# Reading a nanobody interface on a sigma-70 region 4 protein

The target is an RNA polymerase sigma-70 region 4 domain-containing protein from Senegalia massiliensis, possibly just one domain of it.

Target sequence: MEIINSINDLYKMLEIWEIRLQAYEEEKKAIEKLGKFGGPKEIGAVDYSQPRVSGGGGQLDFDETLSLLHRIENHISIHEDNIKNIKSKIKSIEDKVNEFEGIDYKVVYYRDIKGMTLQQIADKLNYSKRQIERISSRNKKCI

Starting nanobody: DVQLVESGGGLVQPGGSLRLSCAASESIFGINAMAWYRQGPGEQRELVAVIRAMGSTNYADSVKGRFTISRDNAKNMVYLLMSNLRPEDTAVYYCNRINREPWGQGTQVTVSS

The predicted pose of the binder on its target:
């Protein structure tokens, strides 16, 4: 059952990268909500109540905000690429399970990775529930 | 090409409950994290709840303890059980993978005071 453990590890990695991506996307939205880049066209007194003096302070704050958003976008892009790669690896391994592995591996895969009930597995594989129960009982979860 | 069908919305009194359903194509559902979003009148679409392929969940603070997201990997279905509904929960609710085009038409939830 080493292939099932490898898939499980890849799903755990996928979750970690997705959580990180979500955090960056929330940070981006928070910065955009402050109105410096995604705010209304009209500038309210609050949005510019402390605008830069003519010495370029507003330009510097704008440049710093733009730089921060570009950094966040770069992180988002990197995380999206890593997520795509992890998903590709999972799909490649799942295709091998479906194509080359026997019924025992498929039952363990649907039980332990997809979280399906034995009845759902039976329906999906066109087996009786009794047959799936027997297969499941002879393939205990690895620790 | 890709299909997302939200359903289960309706009119409900404050304190009431609704269960939203989402049927997604295998290409959308697959191994993707799935989420519910909502959009109130004149507002941006906001993330409400996420459920990941292995079952872990996250919720917006405004709905924690009241909403429960779940998924059925065998049927490619995602659900949102909404309890103790408030007028501020009134919105069009959308199901999708995390922040990806295209979007479905959504299902309207209206909590009347």
């Amino acid at each position: 059952m080493e292939i099932i453990n490898s898939i499980n590890d890849l799903y755990k990695m996928l979750e970690i990268w997705e959580i990180r991506l979500q955090a960056y996307e929330e940070e981006k939205k928070a910065i955009e909500k402050l109105g410096k880049f995604g705010g209304p066209k009209e500038i309210g007194a609050v949005d510019y109540s402390q605008p830069r003096v003519s010495g370029g302070g507003g330009q510097l704050d704008f440049d710093e905000t733009l730089s921060l958003l570009h950094r966040i976008e770069n992180h988002i892009s990197i995380h999206e690429d890593n997520i795509k790669n992890i998903k590709s690896k999972i799909k490649s391994i799942e295709d091998k399970v479906n194509e080359f592995e026997g019924i025992d591996y498929k039952v363990v895969y649907y039980r332990d990775i997809k979280g399906m009930t034995l009845q759902q597995i039976a329906d999906k594989l066109n087996y009786s529930k009794r047959q799936i129960e027997r297969i499941s009982s002879r393939n205990k979860k690895c620790i | 090409d890709v299909q997302l069908v939200e359903s289960g919305g309706g009119l409900v009194q404050p304190g009431g409950s609704l269960r939203l359903s989402c049927a997604a194509s295998e290409s959308i559902f697959g191994i993707n994290a799935m989420a519910w979003y909502r959009q109130g009148p004149g507002e941006q679409r906001e993330l409400v709840a996420v459920i990941r392929a292995m079952g872990s969940t996250n919720y917006a603070d405004s709905v924690k303890g009241r909403f429960t997201i779940s998924r059925d990997n065998a049927k490619n279905m995602v659900y949102l059980l909404m309890s103790n509904l408030r007028p501020e929960d009134t919105a069009v609710y959308y199901c999708n993978r995390i922040n990806r085009e295209p979007w479905g038409q959504g299902t309207q939830v209206t909590v009347s005071s």

The site is mostly helical. It includes target residues Y11, E15, E18, Q22, E25, E80 and K87, plus the stretch from D112 to Q120, which contains a short loop. Numbering runs sequentially along each chain rather than following an antibody scheme.

All structures and binding changes here are computed, not measured in a lab. Each variant is built on the best design so far and compared with it.

## CDR3 and the target's helices

What does I98L do in the binder's CDR3?

Prediction: Binding is stronger. I98 only grazes target E25, whereas L98 rests against E18. Binder R100 gains a salt bridge to E25, while R52 stops packing on E18. Moving the side chain's branch point may let CDR3 settle better. L98 is kept.

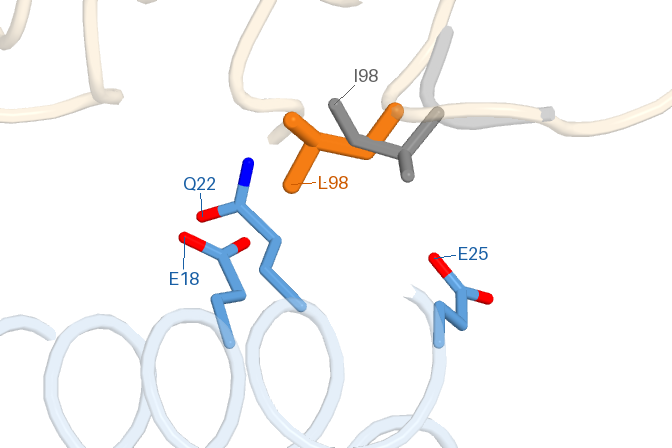
I98L beside target E18, Q22 and E25, with the old side chain gray, the new one orange and target residues blue. Here and below, any dashes link polar atoms that lie close in one sampled model; the text counts only contacts that most of the models share.

## CDR2 and its neighbors

How does G55R fare in CDR2?

Prediction: It is expected to enhance affinity greatly. Glycine has no steady contact, but arginine hydrogen-bonds to the backbone of target D112, I113 and K114. Its long reach and multiple donors suit exposed carbonyls, which probably outweighs binder R52's lost contact with I19. R55 is carried forward.

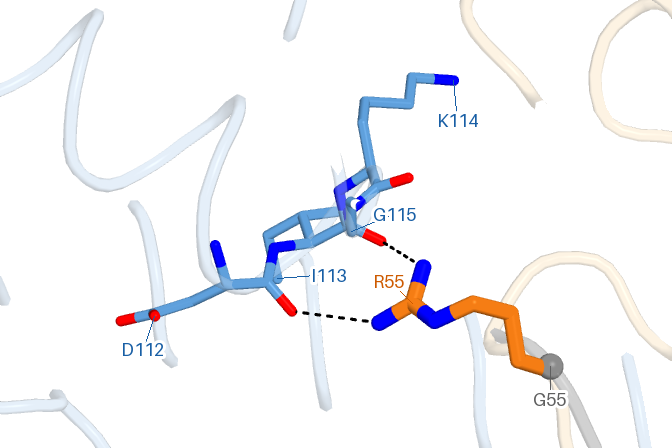
G55R with target D112 through G115.

What about G30S in CDR1, with R52Y and A53V in CDR2?

Prediction: The calculation favors the trio. Y52 gives up arginine's salt bridge to target E18 and hydrogen bond to Q22, and lies against E15, E18 and I19. V53 extends alanine's Y11 contact to L14, E15 and E18, and the backbones of binder A33 and V53 both bond to E18. Position 30 has no steady contact either way. Broader packing may explain the gain, though no substitution can claim it alone. All three stay.

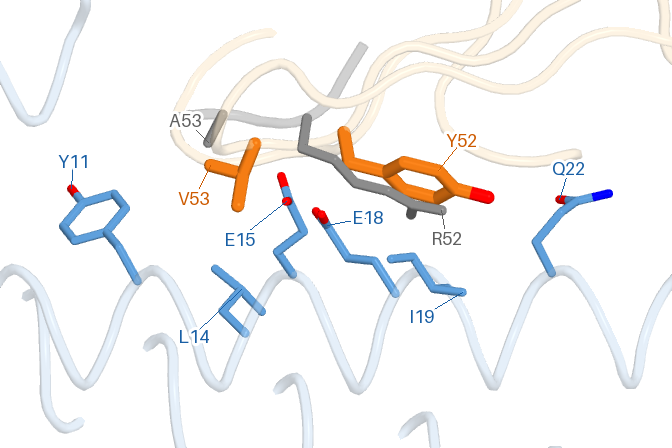
R52Y and A53V with target Y11, L14, E15, E18, I19 and Q22.

What happens with A33G, M54A and L98Y, one in each CDR?

Prediction: Binding is weaker. G33 keeps its backbone bond to target E18 but loses the packing, and A54 touches K12 instead of Y11. Y98 adds L21 and E25 to leucine's Q22 contact. Trimming two side chains may cost more than the tyrosine adds, but the effects are not separable. The set is dropped.

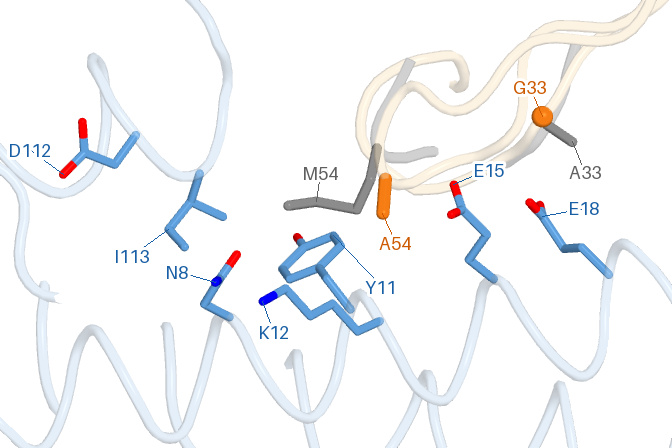
M54A and A33G near target Y11, K12, E15 and E18.

Does combining N32D in CDR1 with Y52Q and S56K in CDR2 change things?

Prediction: By the model, this variant is much less likely to bind. D32 and K56 turn hydrogen bonds with target K87 and E15, respectively, into salt bridges. However, D32 sits near the like-charged E18, and Q52 loses tyrosine's packing on E18 and I19. Repulsion and lost packing could both contribute. None is kept.

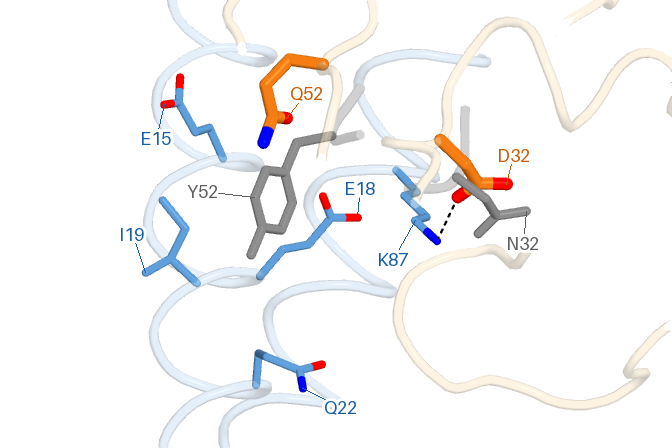
Y52Q and N32D with target E15, E18, I19, Q22 and K87.

What if R55G returns this CDR2 position to glycine?

Prediction: The reversal is expected to hurt. The bonds to target E15, D112 and I113 vanish, along with packing on G115. This supports arginine as an anchor, and R55 remains.

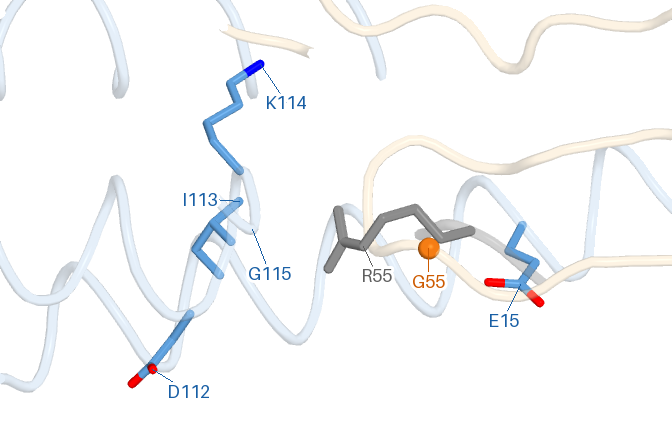
R55G with target E15 and D112 through G115.

## CDR1 and CDR2 along the helical face

How does N32A affect CDR1?

Prediction: Binding is essentially unchanged. Alanine cannot make asparagine's hydrogen bond to target K87 and only brushes K87 and E18. That bond seems to contribute little, perhaps because water is an equally good partner. The design retains N32.

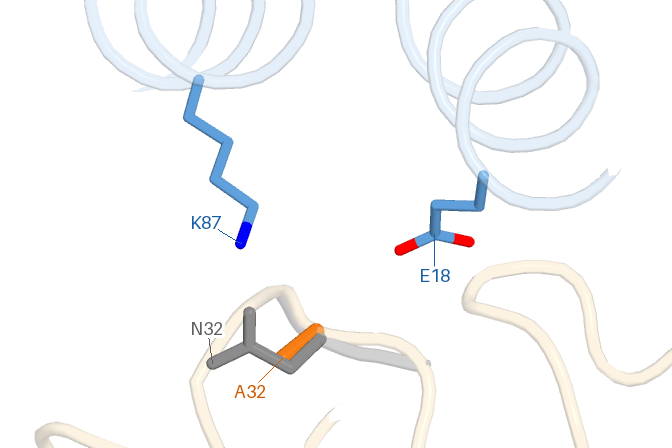
N32A with target E18 and K87.

What comes of Y52E in CDR2?

Prediction: The calculation strongly disfavors it. Tyrosine covers target E15, E18 and I19, but with glutamate the model finds no reliable pose. A third carboxylate beside two others would plausibly be repelled. Y52 stays.

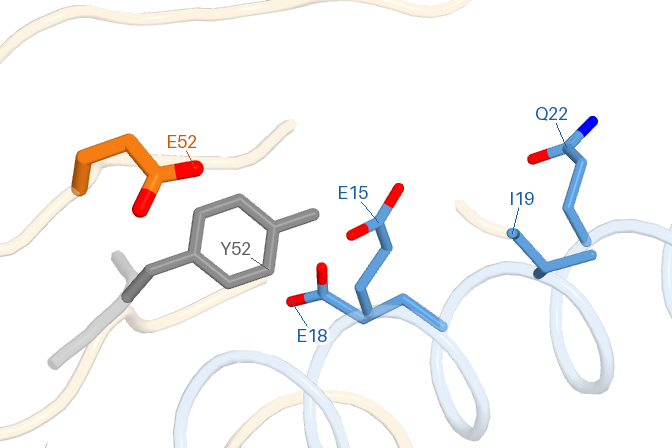
Y52E with target E15, E18, I19 and Q22.

And I31E in CDR1?

Prediction: Affinity is expected to fall. Isoleucine lies against target Y11 and K87. Glutamate keeps only the Y11 packing and approaches the negative E94, so a nonpolar side chain appears the better match. I31 is retained.

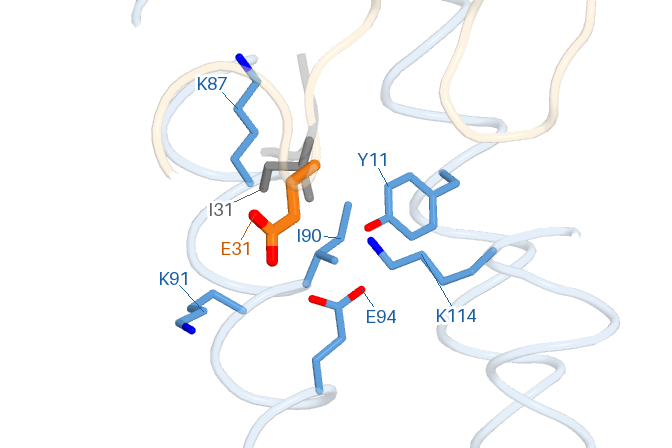
I31E near target Y11, K87 and E94.

## CDR3 near target E25

What does N99K bring to CDR3?

Prediction: It makes no appreciable difference to binding. Asparagine hardly reaches target E25, while lysine packs against it and forms a salt bridge. Losses elsewhere, including binder V53's backbone bond to E18, may cancel the benefit. It is not adopted.

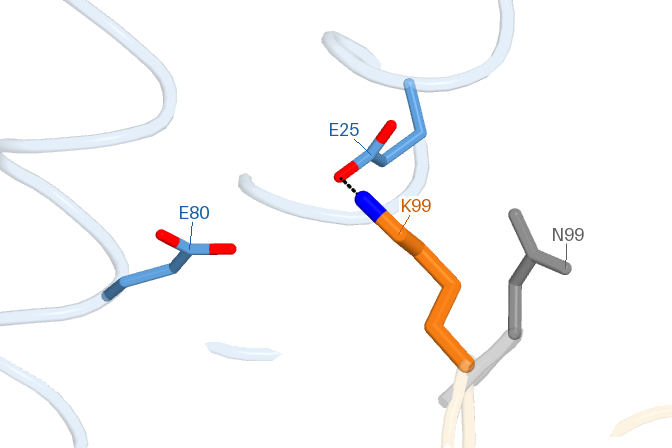
N99K with target E25 and E80.

How about N99H at the same spot?

Prediction: The calculation is indifferent. Histidine hydrogen-bonds to target Q22 and leans on E25, but V53 again loses its E18 bond. Extra contacts here seem to buy little, and N99 stays.

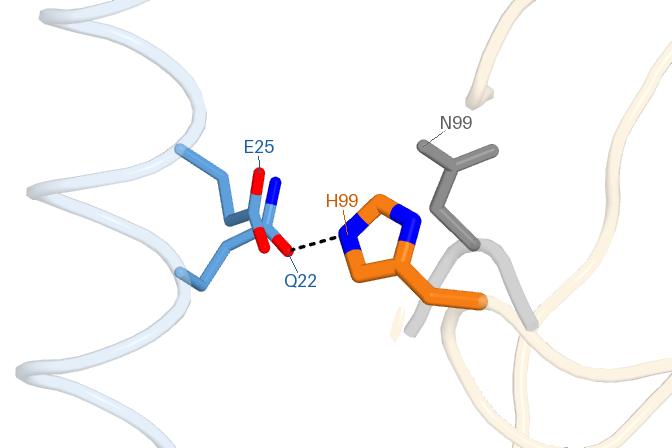
N99H with target Q22 and E25.

## CDR2 and the target loop

What is the effect of R55A in CDR2?

Prediction: Binding is much weaker. Alanine preserves the backbone bond to target E15 but cannot reach D112, I113 or G115, pointing to arginine's side chain as the important part. The contacts do not explain why alanine costs more than glycine. R55 stays.

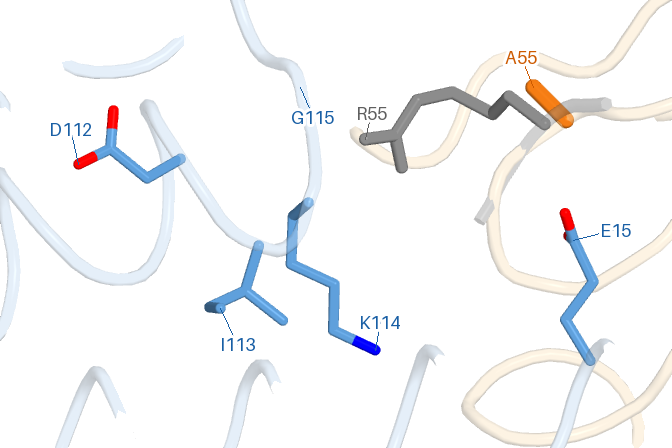
R55A with target E15 and D112 through G115.

What if the substitution is R55W?

Prediction: It is expected to reduce affinity sharply. Tryptophan keeps the backbone bond to target E15 and the packing on G115, yet makes neither bond to D112 or I113. Bulk apparently cannot replace arginine's charged, hydrogen-bonding tip, so the variant is set aside.

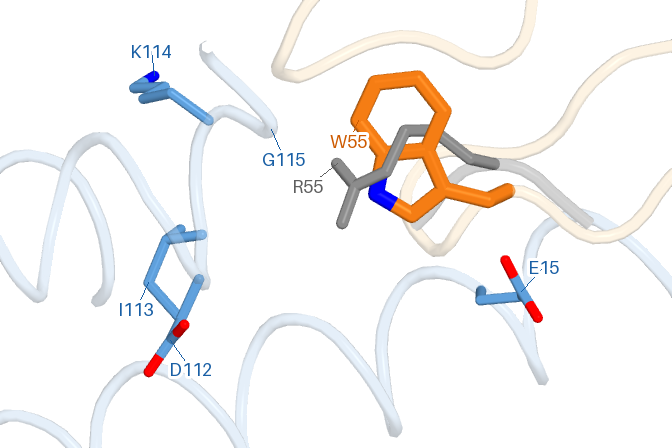
W55 from the R55W substitution, with target E15 and D112 through G115.

## Across CDR2, CDR3 and CDR1

How does R100N play out in CDR3?

Prediction: The model makes binding far less likely. Arginine forms salt bridges to target E25 and E80, whereas the short, neutral asparagine has no lasting contact. Reach and positive charge probably both matter. R100 is retained.

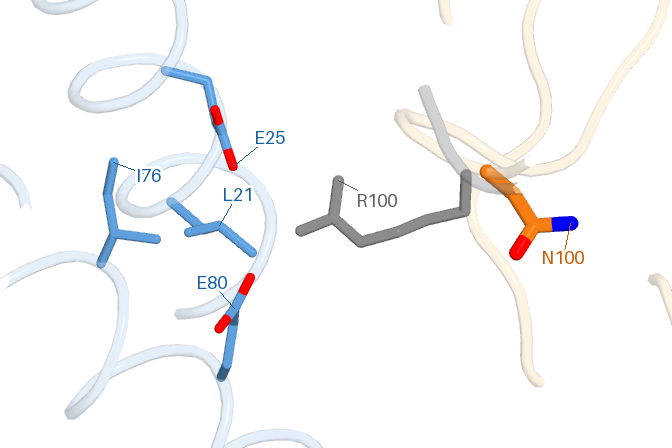
R100N with target L21, E25, I76 and E80.

What does V53R do in CDR2?

Prediction: It is expected to hurt badly. Valine nestles among target Y11, L14, E15 and E18, and with arginine no dependable pose emerges. Despite the nearby acids, the space may be too tight for a long, charged side chain. V53 stays.

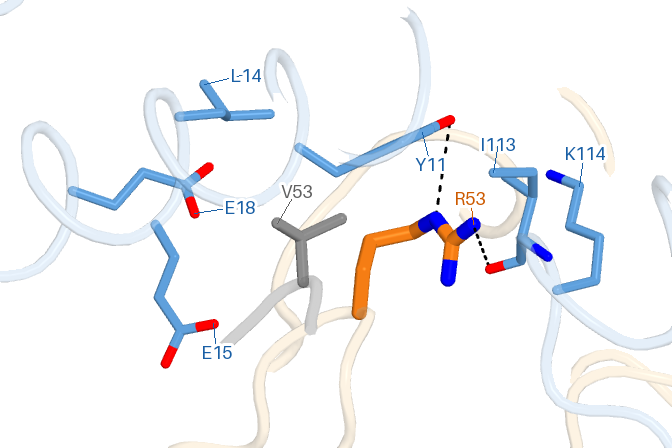
V53R near target Y11, L14, E15 and E18.

What follows from V53F in CDR2 plus L98V and R100F in CDR3?

Prediction: The combination is heavily disfavored. F53 keeps target Y11 but trades L14, E15 and E18 for I113 and K114. V98 scarcely reaches Q22, and F100 loses both salt bridges. Losing R100 alone is already costly, so the other two cannot be judged separately. All are discarded.

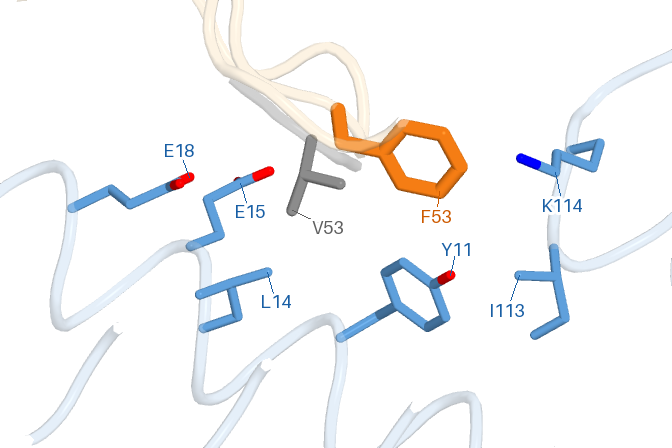
V53F with target Y11, L14, E15, E18, I113 and K114.

How do R55Q and S56R in CDR2 fare alongside R100N in CDR3?

Prediction: Binding weakens greatly. Q55 holds only the backbone bond to target E15, R56 loses serine's hydrogen bond to E15, and N100 has no stable partner. The new arginine does not appear to make up for the two removed, and the design is left unchanged.

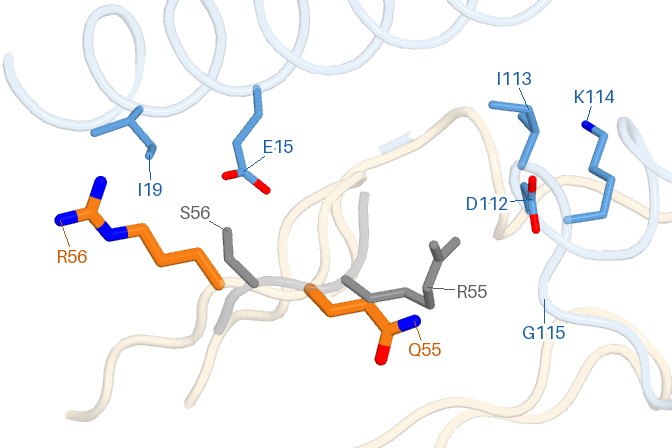
R55Q and S56R with target E15, I19 and D112 through G115.

What about N32Q in CDR1 with R55V and S56I in CDR2?

Prediction: A large drop in affinity is expected. The original residues hydrogen-bond to target K87, D112, I113 and E15, but the variant has no trustworthy pose, so its contacts cannot be read. Losing R55 is a plausible cause, though not an isolated one. The set is not kept.

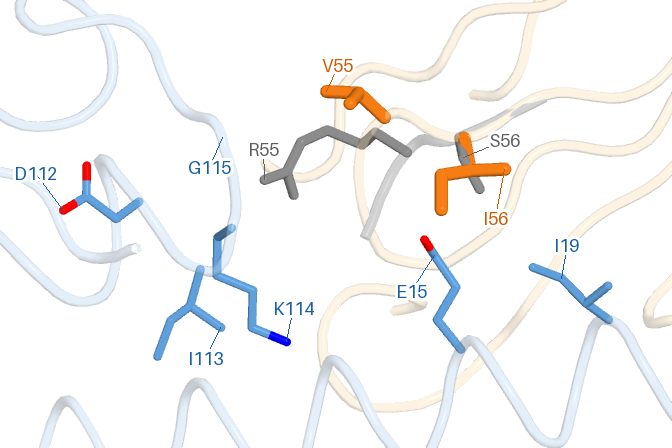
R55V and S56I laid onto the earlier design's pose, with target E15, I19 and D112 through G115.

## What this target wants

The best design overall carries G30S, R52Y, A53V, G55R and I98L. Its predicted binding is much stronger than the starting nanobody's, and the model is confident in its interface.

Final sequence: DVQLVESGGGLVQPGGSLRLSCAASESIFSINAMAWYRQGPGEQRELVAVIYVMRSTNYADSVKGRFTISRDNAKNMVYLLMSNLRPEDTAVYYCNRLNREPWGQGTQVTVSS

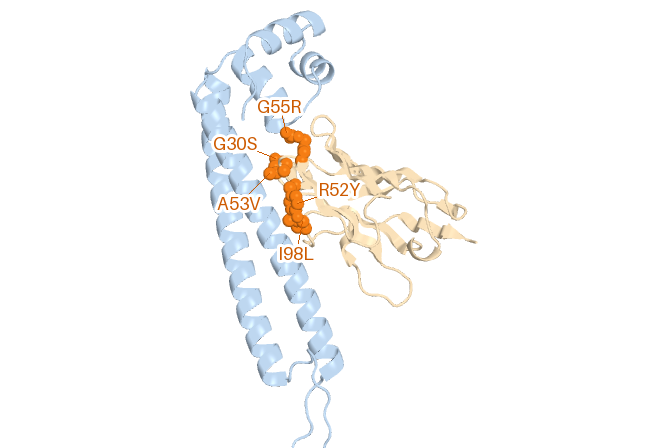
The final complex, with the target pale blue, the binder pale orange and side chains that differ from the start as orange spheres.

The predictions favor two arginine anchors on the binder: R55, bonding to the target backbone at D112 and I113, and R100, pairing with target E25 and E80. They also favor uncharged packing along the helices, with tyrosine at binder position 52, a compact valine at 53, isoleucine at 31 and leucine at 98. Binder position 32 tolerates alanine, and 99 accepts lysine or histidine without gain.

The calculations argue against replacing either anchor, placing glutamate at 31 or 52 near the target's own acids, or crowding 53 with arginine. Even on this acid-rich surface, an extra salt bridge does not by itself improve predicted binding.